Client: Which surface of the target does this nanobody cover?

Consultant: A patch of loops and neighbouring helices, with both hydrophobic and charged side chains, on a Pseudomonas protein containing a pyrroline-5-carboxylate reductase catalytic N-terminal domain.

Client: Here is the target sequence: MSRTLFLIFAGMVLCTSQAMADSLKLSVIGAGNVGGTLGTLWVKAGHSVMFSSRHPEELDDLVKSAGPNARAGTVSEAAAWGDVIVLSVPYGAMPALSEQLKGKLDGKVVFSTSNPFSGRDGDIGRKALDTGVALADQQYLPGIHLARAFNAIGFASMKDQSGQGKALPVFADDAQARDMGARLVRDAGFVPVLFPLARANEGLPGGPLAGIWSEAELKGKLAP

And the starting nanobody: QVQLVESGGGLVQAGGSLRLSCAASGYTSGLEWMGWFRQAPGKEREGVAAMYLGFDIPLYADSVKGRFTISRDKGKNTVYLQMDSLKPEDTATYYCAADDDSDHGTLKYHWGQGTQVTVSS

In silico complex, binder last:
């Protein structure tokens, strides 16, 4: 049997396997400006995305604009569907939303872009800032593999700066969260730089890791 | 730019009811939060009630819990504030506010012009 016939067979199998293995199901909980923008970037990167809200019928324009691999669903449908759960909600919604989601996300990677604000989110926001946002996330959703990213970049900059070699911090501790967090930042068109979850508040608006960086600048911030 | 138009204010006797509405327009992407603030003469503006629009999750100030109910019209970006069991201390100008989370770096409210609520003894 010639080597050429084997390579053709191997090439077909590898292409098929690679395409299937590289596509993720991403559930975006919170279809506002940030969740909508990131979900659209991930559709364009080749992922399947389910946008979700309490009223998924209100998401038709977003789904249409994101592309053919986008869909809408309820929060419960999204929790069951995704390989990765992306949280893009106002933080004041976390107590009610986490009660709905408790036990449903165990063992999943959760990628949070959600920010607490003491004004908008009242005591819920203040307590999360004081506790540490990563700890607060894990208290609301025990049993998850947490990554935080995209916490201090505006949604217009997410669109405009994508694909330009800009670096953003990713806060994660365990291997699953680190690997998936870095992948989602990269697939949105940015260079990921990994930081420990203990530093997650530094990535919030006004923090020392807030904003968009060169890779060299951001790597220089790894030492405290 | 986001424009907010309040309506439904007026004069009412203590124990009475009013319903405020706020209609939003001029946004380029979905709003994530709409809420009500109030300001009495000589006092600071204070939060009254709010709605996280993607999830229909309300928040209330302690002073209005059980008396006020925020709701939304799901076919429109309109929120309502049903105010029951009104007290003279509820007398204020009521302002609608919205946040579209357009800049993760800074929280900025869009404000309506306000509607007067007067509760007589």
């Amino acid at each position: 049997m010639s080597r050429t016939l084997f390579l053709i067979f191997a090439g077909m199998v590898l292409c098929t396997s690679q395409a299937m293995a590289d596509s993720l199901k991403l559930s975006v909980i919170g279809a506002g400006n940030v969740g909508g923008t990131l979900g659209t970037l991930w559709v364009k990167a080749g992922h399947s995305v389910m946008f979700s809200s309490r009223h998924p019928e209100e998401l038709d324009d977003l789904v249409k604009s994101a592309g053919p691999n986008a869909r809408a669903g309820t929060v419960s449908e999204a929790a069951a569907w995704g390989d990765v759960i992306v949280l893009s909600v106002p933080y004041g919604a976390m107590p009610a939303l986490s009660e709905q989601l408790k036990g449903k996300l165990d063992g999943k990677v959760v990628f949070s872009t959600s920010n607490p604000f003491s004004g908008r989110d009242g005591d819920i926001g203040r307590k999360a800032l004081d506790t540490g946002v990563a700890l607060a996330d894990q208290q609301y959703l025990p049993g998850i593999h947490l990554a935080r990213a995209f916490n201090a970049i505006g949604f217009a900059s997410m669109k405009d700066q994508s694909g330009q070699g800009k670096a953003l911090p990713v806060f994660a501790d365990d291997a699953q969260a680190r690997d998936m967090g870095a992948r989602l930042v990269r697939d949105a068109g940015f260079v990921p730089v990994l930081f420990p979850l203990a530093r997650a508040n530094e990535g919030l608006p006004g923090g020392p890791l807030a904003g968009i960086w060169s890779e060299a600048e951001l790597k220089g911030k790894l030492a405290p | 730019q986001v424009q907010l138009v309040e309506s439904g204010g007026g004069l009412v006797q203590a124990g009475g009811s009013l319903r405020l509405s706020c209609a939003a327009s001029g946004y380029t992407s979905g709003l994530e939060w709409m809420g009500w603030f109030r300001q009495a003469p000589g006092k600071e503006r204070e939060g009254v009630a709010a709605m996280y629009l993607g999830f229909d999750i309300p928040l209330y100030a302690d002073s209005v819990k059980g008396r006020f109910t925020i709701s939304r019209d799901k076919g429109k970006n309109t929120v309502y504030l049903q105010m029951d069991s009104l007290k003279p201390e509820d007398t204020a100008t009521y302002y609608c506010a919205a946040d579209d989370d357009s800049d993760h770096g800074t929280l900025k409210y869009h404000w309506g012009q306000g509607t007067q609520v007067t509760v007589s003894s």

Consultant: Numbering runs sequentially along each chain, without an antibody scheme. All structures and substitution effects here are computed predictions, not measurements. Initially, the binder's CDR2 sets F55 among target I29, V75, V89 and L97, while all three CDRs meet around target R120.

Client: What happens with G54→E and D56→M in CDR2, plus D100→G in CDR3?

Consultant: Predicted binding is weaker, so the starting design remains the baseline. There, binder D56 forms a salt bridge with target R54, while the backbones of G54 and D100 hydrogen-bond to target R54 and N33. Methionine cannot pair charges, which may matter, but the variant has no reliable pose to check.

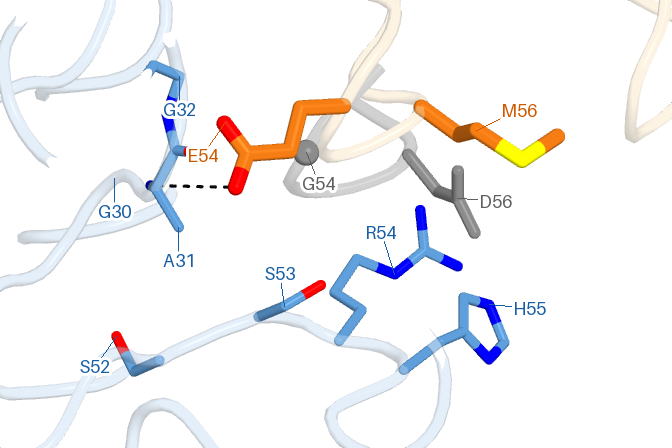
G54→E and D56→M near target S53, R54 and H55, with old side chains gray, new ones orange and target residues blue. Throughout, dashed lines are the polar contacts of just the one model drawn; a bond that most other predictions lack is treated as absent in the text.

Client: And Y52→K, G54→T and I57→V, all in CDR2?

Consultant: That variant is predicted to bind far more weakly and is dropped. In the baseline, Y52 rests against target P90, G92 and R120, and I57 against target A93 and A96. Lysine replaces a ring with positive charge near an arginine, and valine shortens a hydrophobic contact. Both are suspects, though the variant's placement is uncertain and threonine could contribute.

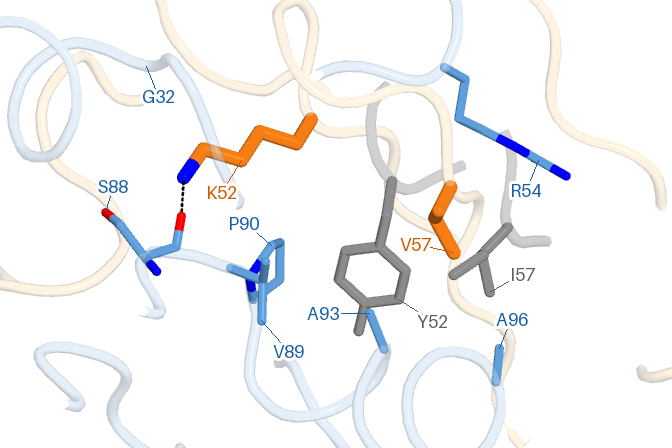
Y52→K and I57→V with target P90, A93 and A96.

Client: What about Y109→Q alone, in CDR3?

Consultant: It is predicted to weaken binding, so tyrosine stays. Binder Y109 hydrogen-bonds to the backbone of target R120. Glutamine can also form hydrogen bonds, so the ring's shape or reach may be what is missing, although no dependable pose confirms this.

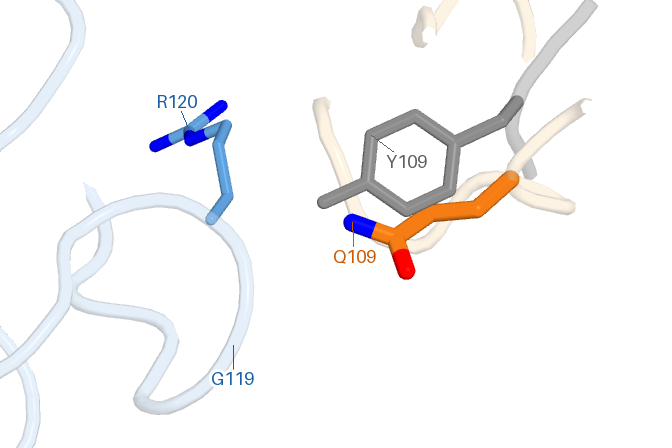
Y109→Q beside target G119 and R120.

Client: And W33→Q in CDR1?

Consultant: This is a poorer predicted binder and is set aside. Binder W33 lies against target R120, and aromatic faces suit arginine's flat, charged end. Glutamine presumably fails to replace that support in this background, but the variant cannot be placed with confidence.

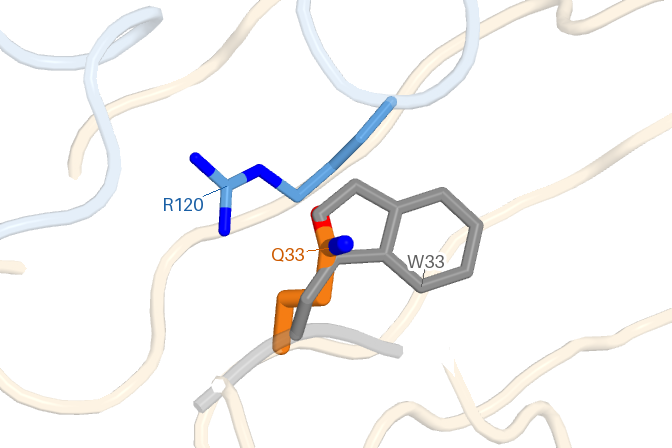
W33→Q beside target R120.

Client: What does D103→Q do in CDR3?

Consultant: It is predicted to strengthen binding and enters the baseline. The aspartate only grazes target G154, whereas glutamine lies against target V34 and hydrogen-bonds to the side chain and backbone of T113. Binder H104 loses its contacts with target V34 and F150, while Y52 picks up target A93. A longer, neutral side chain seems to find partners more easily in this version of the loop.

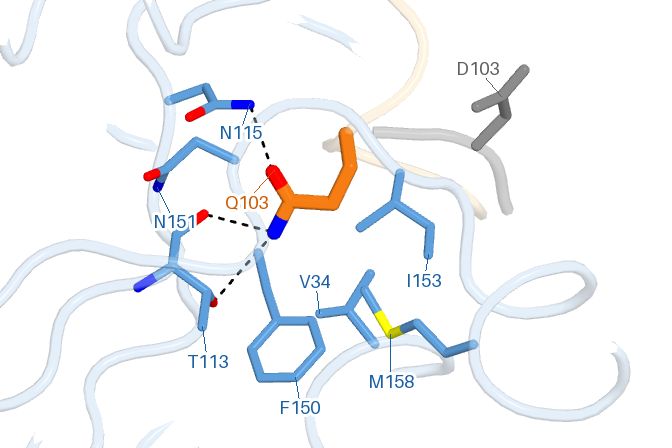
D103→Q, with the old binder overlaid on the new pose, near target V34, T113 and F150.

Client: How about H104→G, G105→I and Y109→F, also in CDR3?

Consultant: Predicted binding is stronger, and all three are carried forward. Position 104 gives up its packing against target I153 and G154, but I105 now covers target A152 and I153. Binder F109 settles against target G119 and R120, which the baseline's tyrosine only skims. Moving bulk one position along and making it hydrophobic may suit this patch, though no substitution is isolated.

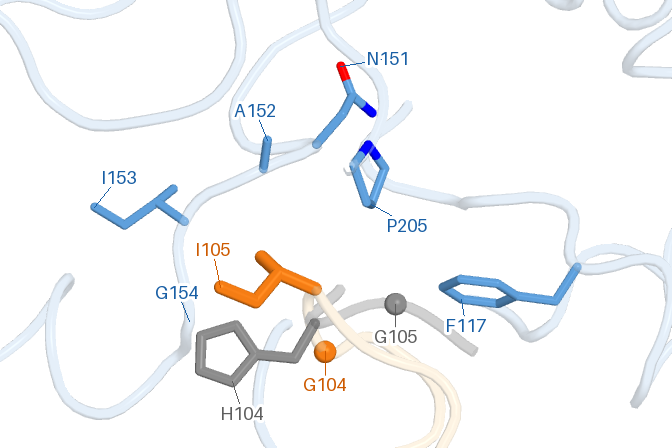
H104→G and G105→I with target A152, I153 and G154.

Client: What about W33→A in CDR1, with Q103→D and L107→I in CDR3?

Consultant: Predicted binding is about the same, so the baseline stands. Alanine loses tryptophan's contact with target R120, but binder E32 forms a salt bridge to that arginine. Position 103 trades its current partners, target V34, S88 and V89, for a backbone hydrogen bond with target F155. Binder I107 still meets target F117 and R120. Gains and losses may cancel.

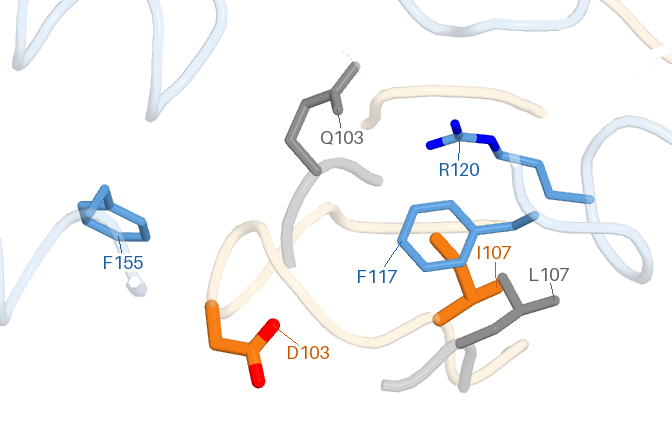
Q103→D and L107→I, with the old binder overlaid on the new pose, near target F117, R120 and F155.

Client: And S29→T, L59→Y and D99→L, one in each CDR?

Consultant: Together they are predicted to weaken binding greatly, and none is kept. In the baseline, S29 hardly reaches target N33, L59 leans on target D121, and D99 pairs with target R120. Tyrosine or leucine might crowd that region, but without a trustworthy pose the cause stays open.

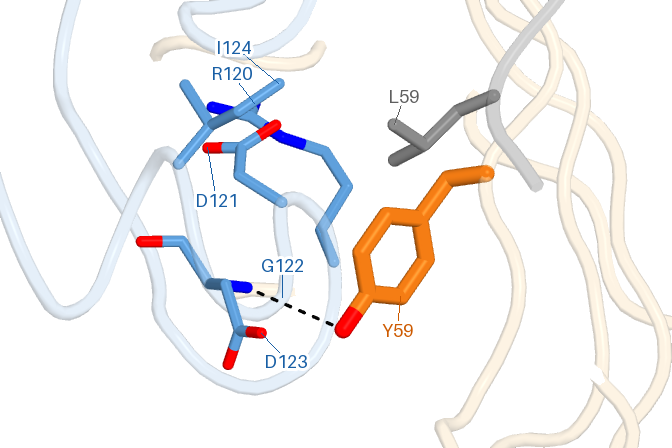
L59→Y near target R120, D121 and I124.

Client: What comes of D99→A with L107→I in CDR3?

Consultant: This variant is predicted to bind more tightly and becomes the baseline. Alanine gives up the salt bridge to target R120, yet binder W33 gains a hydrogen bond to that arginine's backbone and Y52 gains packing against it. Binder I107 retains target F117 and R120 but loses G119. The bridge from position 99 thus looks dispensable, perhaps because a small residue lets its neighbours close in.

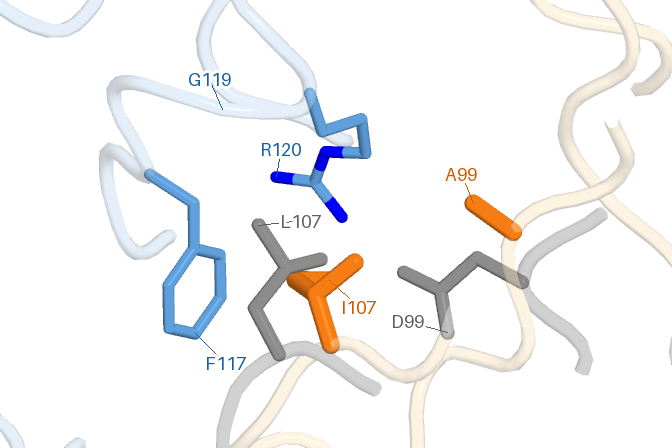
L107→I and D99→A with target F117, G119 and R120.

Client: And W33→A in CDR1 with I107→V in CDR3?

Consultant: Predicted binding is weaker, leaving the baseline as it is. Alanine removes tryptophan's packing and hydrogen bond with target R120, and binder F55 loses target L97. Valine keeps isoleucine's partners with less hydrophobic surface. Binder E32 and A99 both gain contact with the arginine, apparently without making up the difference.

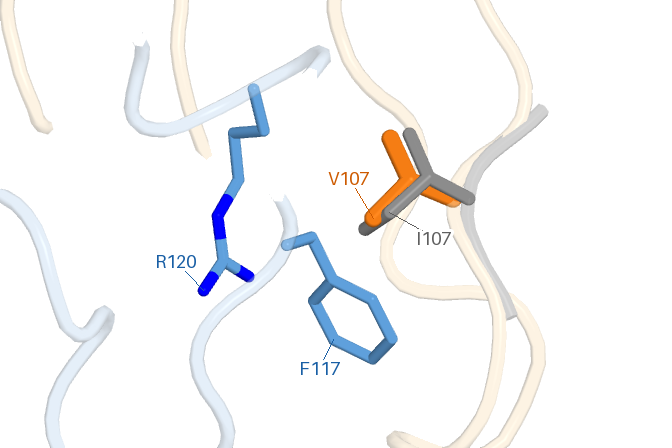
I107→V beside target F117 and R120.

Client: What does Y52→F do alone in CDR2?

Consultant: It leaves predicted binding essentially unchanged and is not adopted. Removing the hydroxyl costs hydrogen bonds to target D121 and the R120 backbone, while the ring still covers target P90, G92, A93 and R120. That suggests the ring does the useful work.

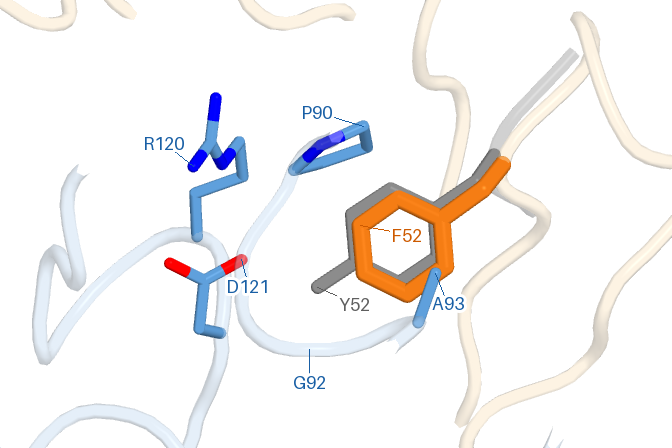
Y52→F with target P90, G92, A93, R120 and D121.

Client: How about L53→M and G54→A in CDR2, with F109→N in CDR3?

Consultant: The result is a much poorer predicted binder and is discarded. In the baseline, L53 just brushes target H55, G54 shares a backbone hydrogen bond with target R54, and F109 rests on target G119. No convincing pose emerges, but asparagine, like glutamine earlier, removes the ring at 109, a plausible common cause.

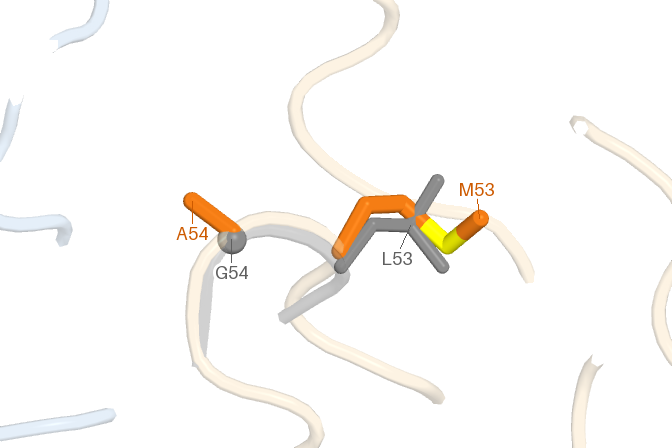
G54→A and L53→M, with no target residue close enough to be drawn.

Client: What about G30→N in CDR1, with Y52→F and G54→E in CDR2?

Consultant: These are predicted to strengthen binding, and all join the baseline. Where glycine offers only a backbone bond, binder E54 packs against target G30, A31 and S53 and hydrogen-bonds to the A31 backbone. Binder N30 has no stable partner, and F52 keeps the ring contacts. Glutamate is the likeliest contributor, though unproven, so its earlier poor showing may reflect its companions or background.

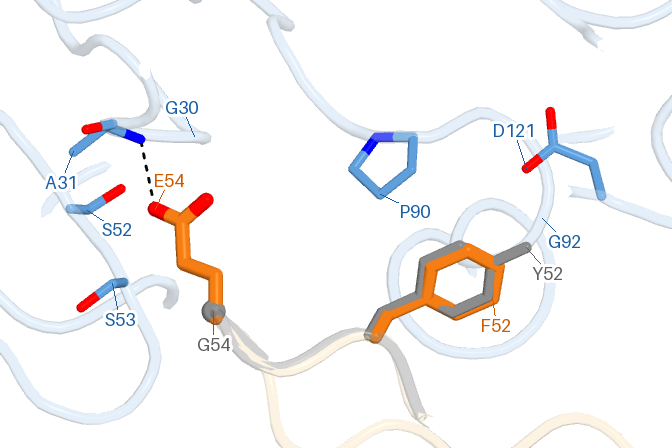
Y52→F and G54→E with target G30, A31, S53 and P90.

Client: And L31→I, W33→A and M34→R in CDR1, plus D56→E in CDR2?

Consultant: This combination is predicted to bind more tightly and is kept. Binder E56 preserves the salt bridge to target R54 and hydrogen bond to H55, and its longer chain adds packing against that histidine. Alanine at 33 nearly lets go of target R120, but binder E32 and A99 engage it. Binder N30 gains a hydrogen bond to target N33. Neither I31 nor R34 of the binder steadily touches the target, so contacts do not explain their part.

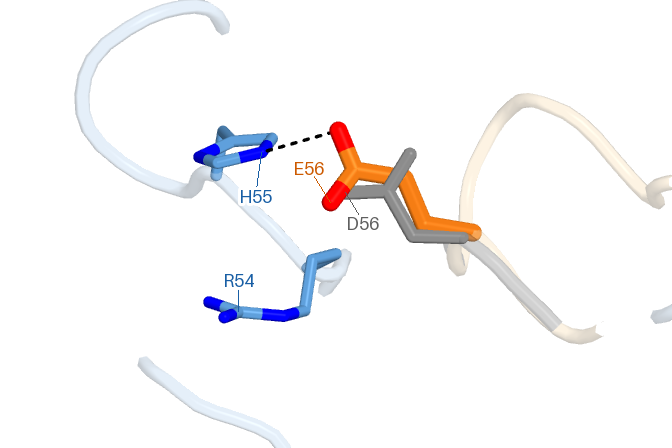
D56→E beside target R54 and H55.

Client: What happens with F55→L in CDR2, plus Q103→D and I107→V in CDR3?

Consultant: Predicted binding is much the same, and the baseline holds. Leucine keeps target S53, V89 and L97 but no longer reaches I29, G30 or V75. Aspartate retains only the backbone bond to target F155, where glutamine now also contacts target G154 and A156. Valine keeps isoleucine's partners. The contacts do not explain why these losses cost so little.

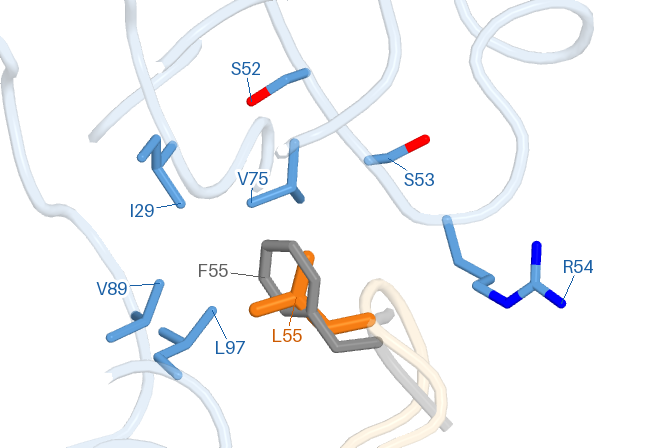
F55→L among target I29, V75, V89 and L97.

Client: Which design comes out best overall?

Consultant: The current baseline, with a confidently modelled interface and far stronger predicted binding than the start: QVQLVESGGGLVQAGGSLRLSCAASGYTSNIEARGWFRQAPGKEREGVAAMFLEFEIPLYADSVKGRFTISRDKGKNTVYLQMDSLKPEDTATYYCAAADDSQGITIKFHWGQGTQVTVSS

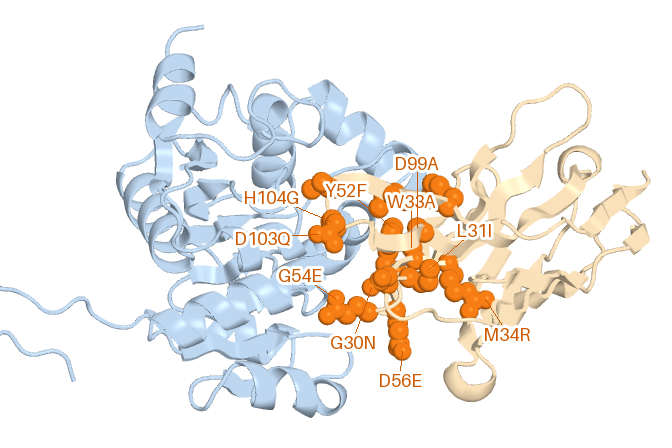
The whole final complex, with the target pale blue, the binder pale orange and side chains that differ from the start as orange spheres.

Client: So what does this target want from a binder?

Consultant: In CDR2, the predictions favor a ring at 52, with the hydroxyl optional, and hydrophobic residues at 55 and 57 against the patch around target V89, A93 and L97. Glutamate suits binder 54, beside target A31, and binder 56, facing target R54 and H55.

In CDR3, they favor glutamine at 103, although aspartate is tolerated in later combinations, and glycine at 104 followed by isoleucine over target A152 and I153. Around target F117 and R120, they favor alanine at binder 99, an aliphatic residue at 107 and a ring at 109, with CDR1's E32 supplying the countercharge.

They argue against polar amides at binder 109 and against removing W33 without compensating changes. Lysine at 52, methionine at 56, tyrosine at 59 and leucine at 99 also deserve caution, though each appears only alongside other substitutions in a poorer predicted binder.